Researcher: The target is an IPT/TIG domain-containing protein from Mycobacterium: MANDAPDAPAPPPQPAPPAGPVITAVGGRVLITGAGFLPNHSVTVRITRAGDDIADYLTYTTDADGRLSATLPPTAVAETAQIAASDHRPDPHGDHGLLWSNTVTVADGA

The starting nanobody is: QVQLQESGGGLVQPGGSLRLSCAASGTIYILLKMGWYRQAPGKERELVASITLAGFTEYAESVEGRFTISRDNVKNTLYLQMNSLKPEDTAMYYCRDFIDGSWGQGTQVTVSS

Co-folded model of the target and the binder:
């Protein structure tokens, strides 16, 4: 007896995507790329280094598709650093009441 | 750290208007998000309104439609325009920088006939 219309099972539910923009550290260059930001918009990149109580904040602009391409000064990432970015949308659950991307760690590559 | 100085409070009749200002100085950081809080006698300090560097605003339900937050990024000054004031708006009003966590000293608003 052939079953000529097999139902493929639905794929399992995927985890909800992160609620916000996403960044990635690229290779041995100090390049951070990202997506899901507001288009043509100011983005603040926060750089927090180990043992440093004060973060550095750098400003970049997204393209028309809401994508970030940020080349960080090598001195800002001369030590291991944590990087996150915000286009200043509010988020009551985010750091300082702002919507931040995921955090990426950049090992020192000076 | 950021230094915050509020001004513009005072005594006003119900239905009146006031405009609060908060001047920021001494900062070494970008003022990414700022806000106004208020504290009435015997109550906890509550968020009234906030505004991000990009201009996104949030308001407490009790003030929405009556109060307007704004900022001047050249002067590093935060404003709160308060219209249609009610006696329940009577409170000490505080400016806050959300990144630094700093508070101003406050300015008193009293709404009384």
């Amino acid at each position: 007896m052939a079953n000529d219309a097999p139902d493929a099972p639905a794929p399992p539910p995927q985890p909800a995507p992160p609620a916000g923009p996403v960044i990635t550290a690229v290779g041995g260059r100090v390049l951070i790329t990202g997506a899901g930001f507001l288009p043509n918009h100011s983005v603040t990149v926060r750089i927090t280094r180990a043992g440093d109580d004060i973060a550095d904040y750098l400003t970049y602009t997204t393209d028309a598709d809401g994508r970030l391409s940020a080349t960080l000064p090598p001195t800002a990432v001369a030590e291991t650093a944590q990087i996150a970015a915000s286009d200043h949308r509010p988020d009551p659950h985010g750091d300082h009441g702002l919507l931040w991307s995921n955090t990426v760690t950049v090992a020192d590559g000076a | 750290q950021v230094q915050l100085q509020e001004s513009g409070g005072g005594l006003v009749q119900p239905g009146g208007s006031l405009r609060l200002s908060c001047a920021a100085s001494g900062t070494i950081y970008i003022l990414l998000k700022m806000g106004w809080y208020r504290q009435a006698p015997g109550k906890e300090r509550e968020l009234v309104a906030s505004i991000t560097l990009a201009g996104f605003t949030e308001y407490a339900e009790s003030v929405e439609g009556r109060f307007t937050i704004s900022r001047d990024n050249v002067k590093n000054t935060l404003y709160l325009q308060m219209n249609s004031l009610k006696p329940e708006d009577t409170a000490m009003y505080y400016c806050r920088d959300f990144i630094d966590g700093s508070w101003g000293q406050g300015t008193q608003v009293t709404v009384s006939s």

Where do they meet?

Modeller: Mostly at target loops. Numbering sequentially along each chain, the binder's CDR2 lies against target Leu38, His88, Arg89 and Pro90. CDR1 meets target Thr44, Ile54, Tyr57, Gly97, Leu98 and Trp100, while CDR3 reaches target His96. All structures and effects here come from computation, not from experiment.

Researcher: What does A54S in CDR2 do?

Modeller: This mutant is predicted to bind much more tightly and becomes the current lead. Ala54 only rests against target His88. Serine keeps that contact and adds hydrogen bonds to target His41 and His88, so the gain probably comes from giving those polar rings a hydroxyl partner.

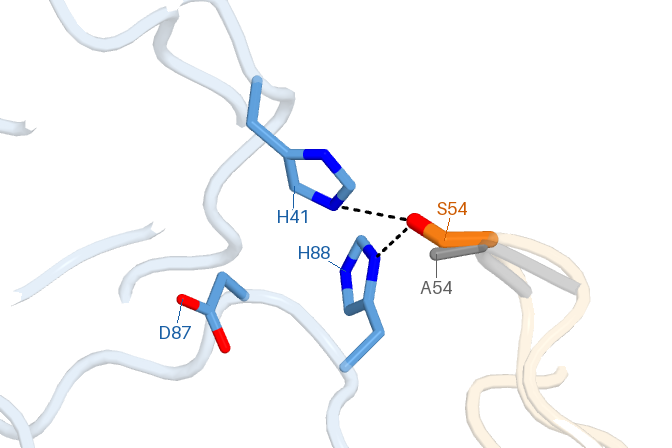
A54S beside target His41, Asp87 and His88, with the old side chain gray, the new one orange and target residues blue. Throughout, dashed lines are the polar contacts of just the one model drawn; the text follows the consensus of the predictions, so the two can differ.

Researcher: With Ser54 in place, what about F56L in the same loop?

Modeller: It is predicted to be very damaging. Phe56 spreads across target Leu38, His41, His88, Arg89 and Pro90, whereas the mutant has no reliable binding arrangement. Leucine is still hydrophobic, but probably cannot replace the broad, flat ring.

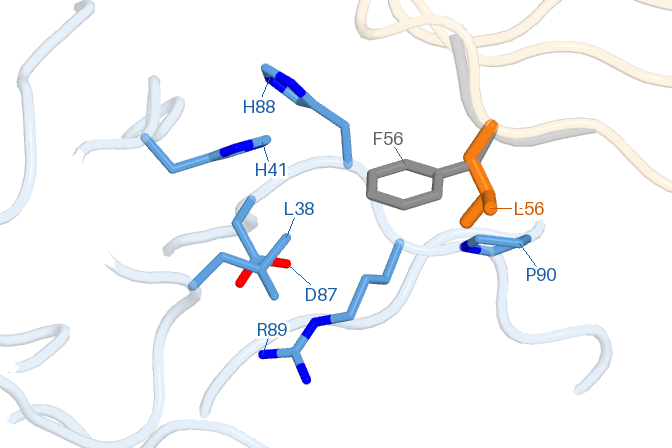
F56L overlaid on the lead's pose, near target Leu38, His88 and Pro90.

Researcher: And L32R in CDR1?

Modeller: Much weaker binding is predicted. Leu32 nestles among target Thr44, Tyr57, Leu98 and Trp100; with arginine, the nanobody cannot be placed with confidence. A long, charged side chain likely suits this largely nonpolar patch poorly.

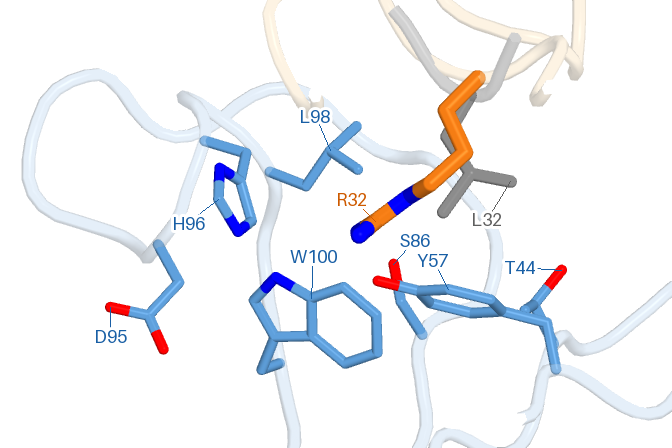
L32R overlaid on the lead's pose, near target Thr44, Tyr57, Leu98 and Trp100.

Researcher: How does I99L in CDR3 fare?

Modeller: The substitution is predicted to be severely damaging. Ile99 leans on target His96, and the leucine mutant yields no dependable complex. The two side chains are the same size, which suggests that the position of the branch matters.

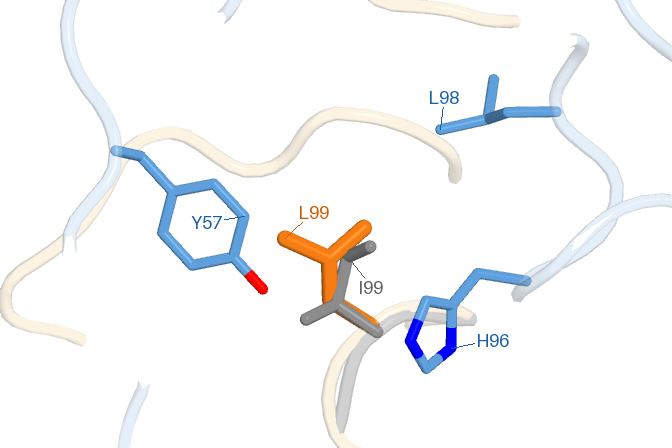
I99L overlaid on the lead's pose, near target Tyr57, His96 and Leu98.

Researcher: What happens with F56P?

Modeller: This mutant is predicted to bind far more weakly, and its placement is uncertain. Proline removes the ring that covers target Leu38 and His88 through Pro90. It also restricts the backbone, which may distort CDR2.

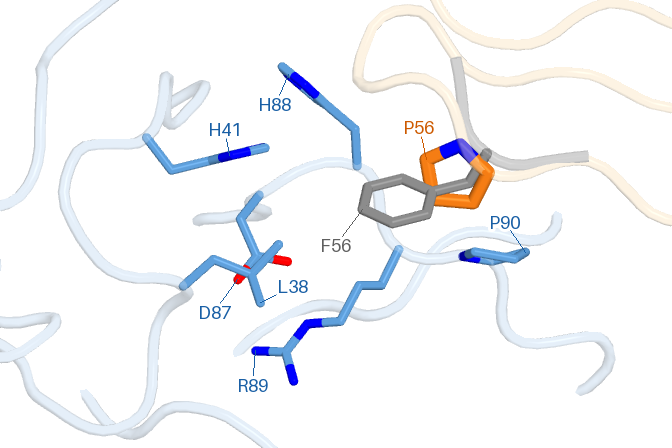
F56P overlaid on the lead's pose, near target Leu38, His88 and Pro90.

Researcher: And F56Y?

Modeller: Tyrosine is predicted to be very damaging too. It keeps the ring, yet the phenylalanine's fit around target His88 and Pro90 gives way to an unreliable model. Perhaps the added hydroxyl lacks room or a hydrogen-bond partner.

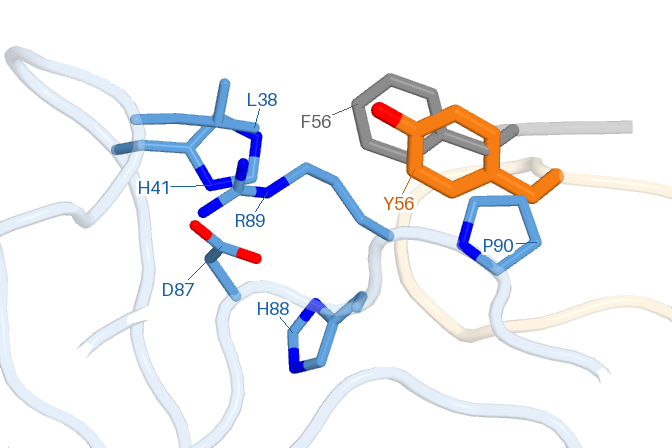
F56Y among target Leu38, His41, His88, Arg89 and Pro90.

Researcher: What does I30W do in CDR1?

Modeller: It is predicted to weaken binding greatly. Ile30 touches Tyr57 on a target strand. Tryptophan could in principle stack with a tyrosine, but no convincing complex emerges, possibly because its double ring is too bulky here.

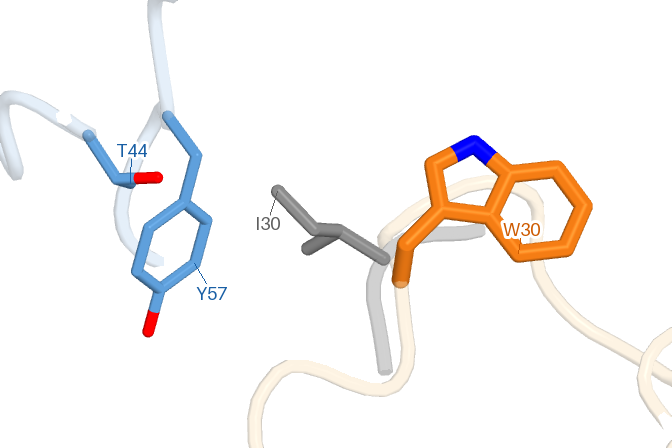
I30W overlaid on the lead's pose, near target Thr44 and Tyr57.

Researcher: What about S54G?

Modeller: The mutant is predicted to bind much more weakly and has no well-defined position on the target. Glycine removes the hydroxyl that bonds to target His41 and His88, along with the side-chain packing. Extra loop flexibility may add to the cost.

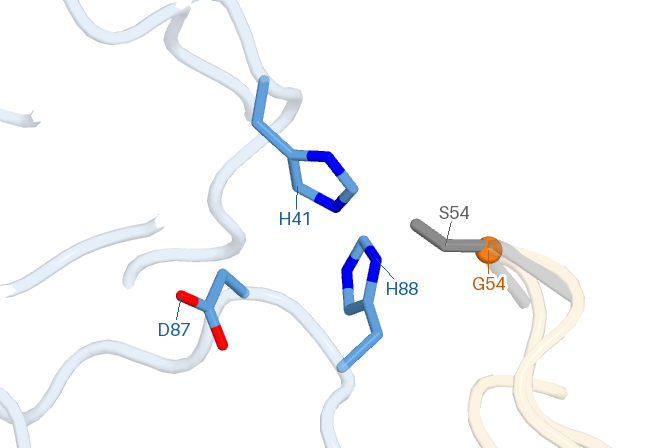
S54G overlaid on the lead's pose, near target His41, Asp87 and His88.

Researcher: How does E58Y in CDR2 compare with the current lead?

Modeller: It is predicted to be highly damaging. Glu58 lies against target Pro90, and although aromatic rings often pair well with proline, this mutant gives no trustworthy arrangement. That contact alone does not explain the loss.

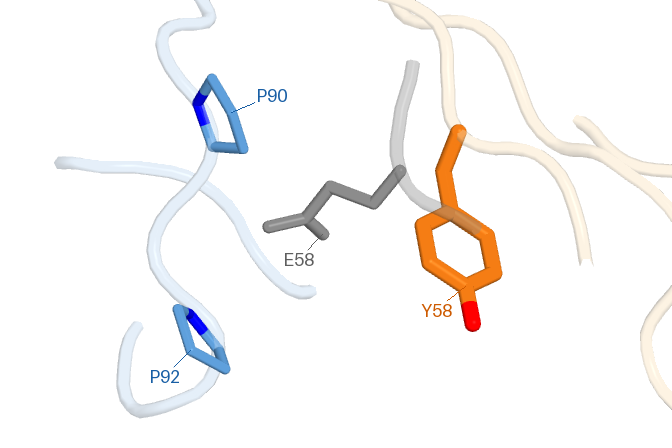
E58Y beside target Pro90 and Pro92.

Researcher: Back in CDR3, what about I99F?

Modeller: Far weaker binding is predicted, with no reliable complex to inspect. A rigid aromatic ring may not fit where isoleucine meets target His96.

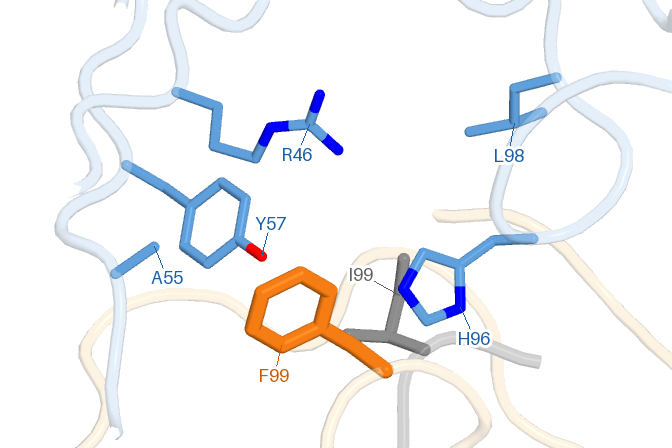
I99F near target Arg46, Tyr57, His96 and Leu98.

Researcher: And F56N in CDR2?

Modeller: Asparagine is predicted to be severely damaging, leaving the binding mode unresolved. A small polar amide probably cannot cover target Leu38, His88 and Pro90 as phenylalanine does. Together with leucine, proline and tyrosine, it points to a close fit around the plain phenyl ring.

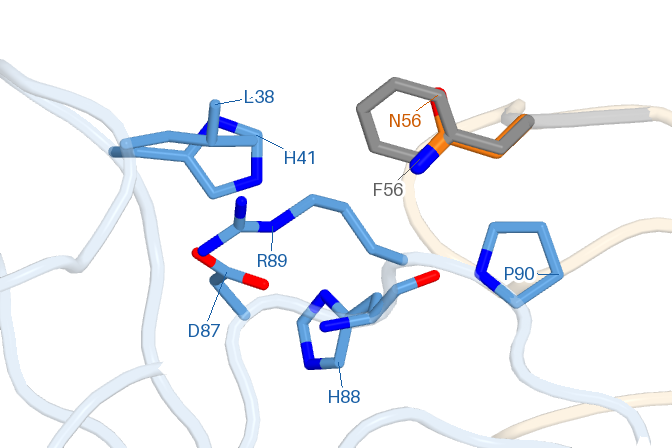
F56N overlaid on the lead's pose, near target Leu38, His88 and Pro90.

Researcher: What comes of S54V?

Modeller: This mutant is predicted to bind far more weakly and cannot be positioned reliably. Valine's side chain cannot make serine's hydrogen bonds to target His41 and His88, and its branch may crowd them. The current lead still carries only A54S.

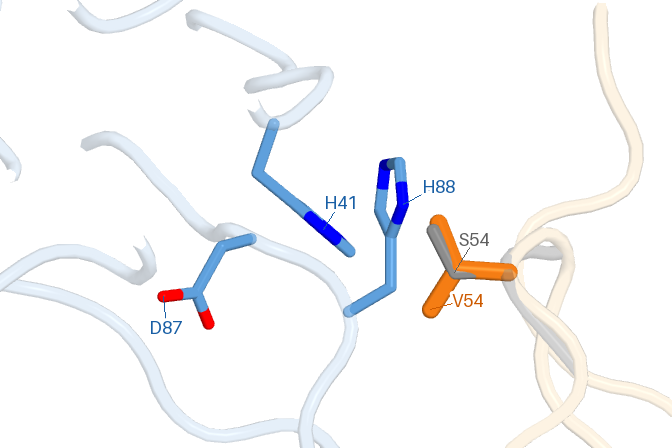
S54V overlaid on the lead's pose, near target His41, Asp87 and His88.

Researcher: What about I99M?

Modeller: Methionine is predicted to be very damaging, and no credible arrangement replaces isoleucine's contact with target His96. Leucine, phenylalanine and methionine are all hydrophobic, but none branches next to the backbone, so that compact shape may be what counts.

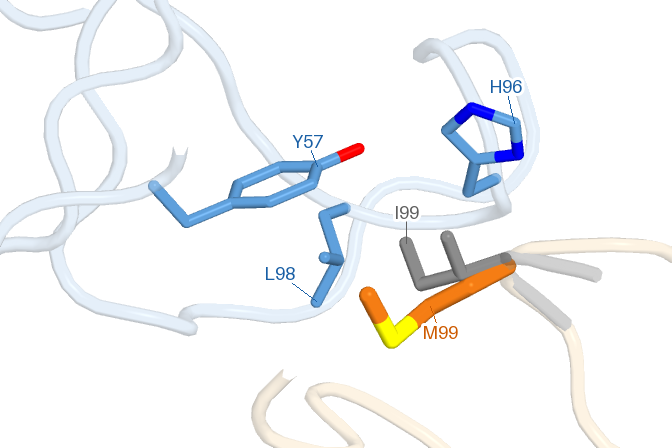
I99M overlaid on the lead's pose, near target Tyr57, His96 and Leu98.

Researcher: How does L53V in CDR2 fare?

Modeller: It is predicted to be advantageous, and the current lead now carries both Val53 and Ser54. Leucine and valine each sit against target His88, so the contacts do not explain the gain. The shorter, less flexible side chain may fit more readily.

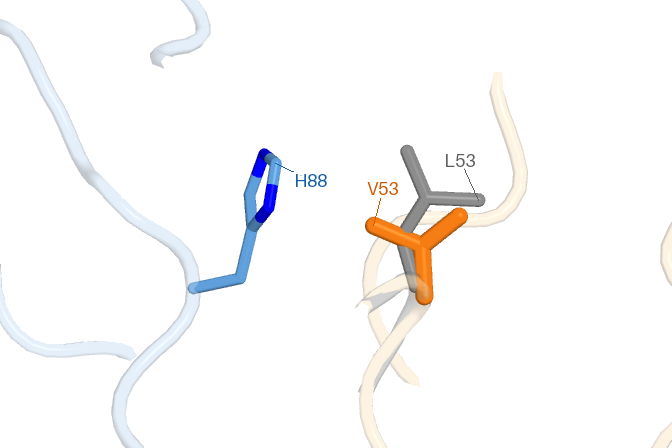
L53V beside target His88.

Researcher: On that background, what does F98L in CDR3 do?

Modeller: It is predicted to weaken binding sharply. Binder Phe98 presses against target His96 and hydrogen-bonds to it through the backbone. Leucine could in principle keep that bond, but its complex is too uncertain to interpret, suggesting that the ring helps seat CDR3.

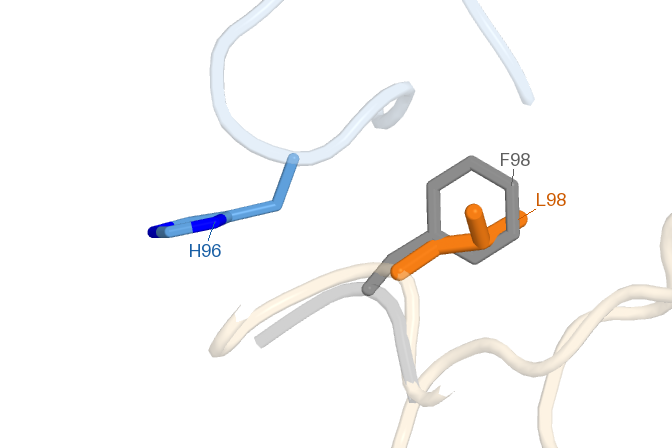
F98L overlaid on the lead's pose, beside target His96.

Researcher: And Y29F in CDR1?

Modeller: It is predicted to be tolerated, with essentially no change, so the current lead keeps tyrosine. Tyr29 touches target Ile54 in the starting design, but now neither it nor phenylalanine makes a consistent contact. That probably makes the hydroxyl dispensable.

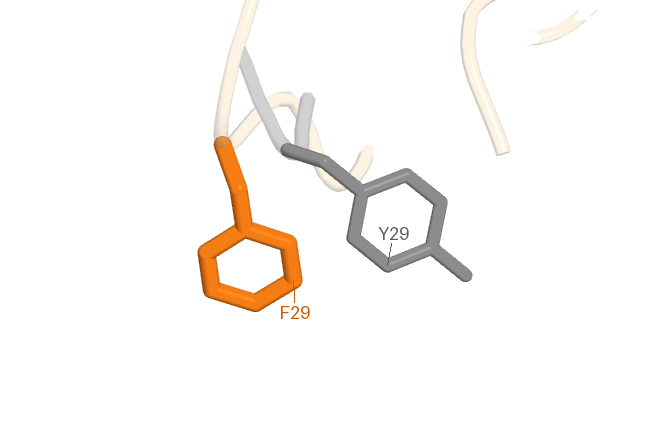
Y29F with the earlier binder overlaid on the new pose and no target residue near enough to draw.

Researcher: What about F98D?

Modeller: This mutant is predicted to bind much more weakly. Aspartate keeps the backbone hydrogen bond to target His96 but loses the ring's packing. Elsewhere, binder Ile30 parts from target Tyr57, binder Lys33 loses its bond to the target Gly97 backbone, and binder Thr52 leaves target Pro90. The ring therefore seems to support the wider interface.

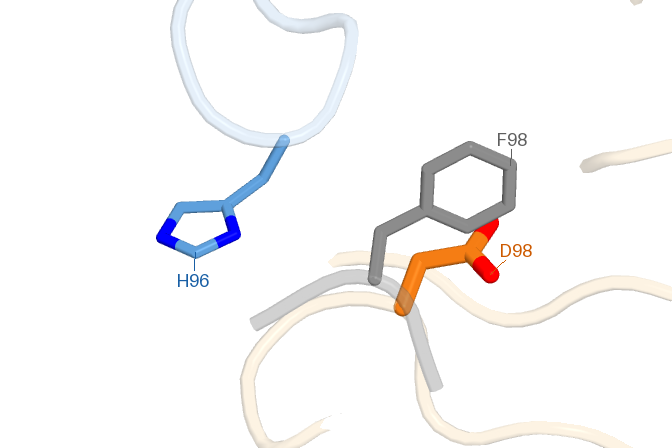
F98D beside target His96.

Researcher: Which design is best overall?

Modeller: The one combining A54S and L53V: QVQLQESGGGLVQPGGSLRLSCAASGTIYILLKMGWYRQAPGKERELVASITVSGFTEYAESVEGRFTISRDNVKNTLYLQMNSLKPEDTAMYYCRDFIDGSWGQGTQVTVSS

It is predicted to bind much more tightly than the start, with moderate confidence in the modelled interface. Its Ser54 retains the hydrogen bond to target His88, though not the one to His41.

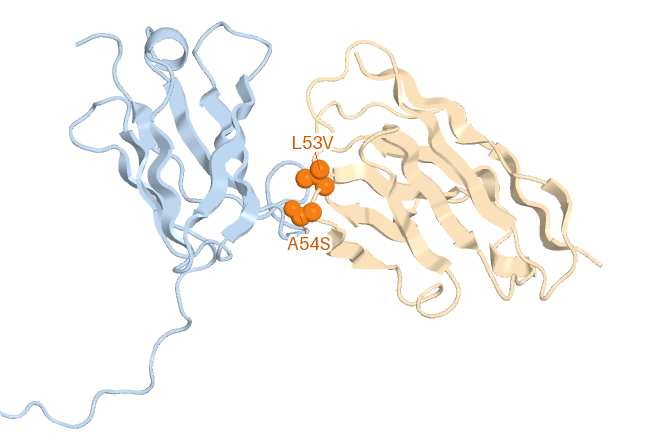
The final complex, with the target pale blue, the binder pale orange and the L53V and A54S side chains as orange spheres.

Researcher: So what does this target want from a binder?

Modeller: The predictions favor a CDR2 fitted closely around target His88: a small hydrogen-bonding serine at 54, valine over leucine at 53, and phenylalanine at 56 spanning target Leu38 and His88 through Pro90. Glutamate is preferred to tyrosine at 58. Against target His96, they favor aromatic Phe98 and branched Ile99 in CDR3.

In CDR1, aliphatic Ile30 and Leu32 suit the patch around target Tyr57. Binder Lys33 and Thr52 bond to the backbone of target Gly97 and His88 respectively, though no mutant tests them.

The predictions argue against arginine at binder position 32, bulky rings at 30 or 58, glycine or valine at 54, and losing the ring at 98. Even conservative swaps at 56 and 99 are disfavored, so shape appears to matter there as well as hydrophobicity.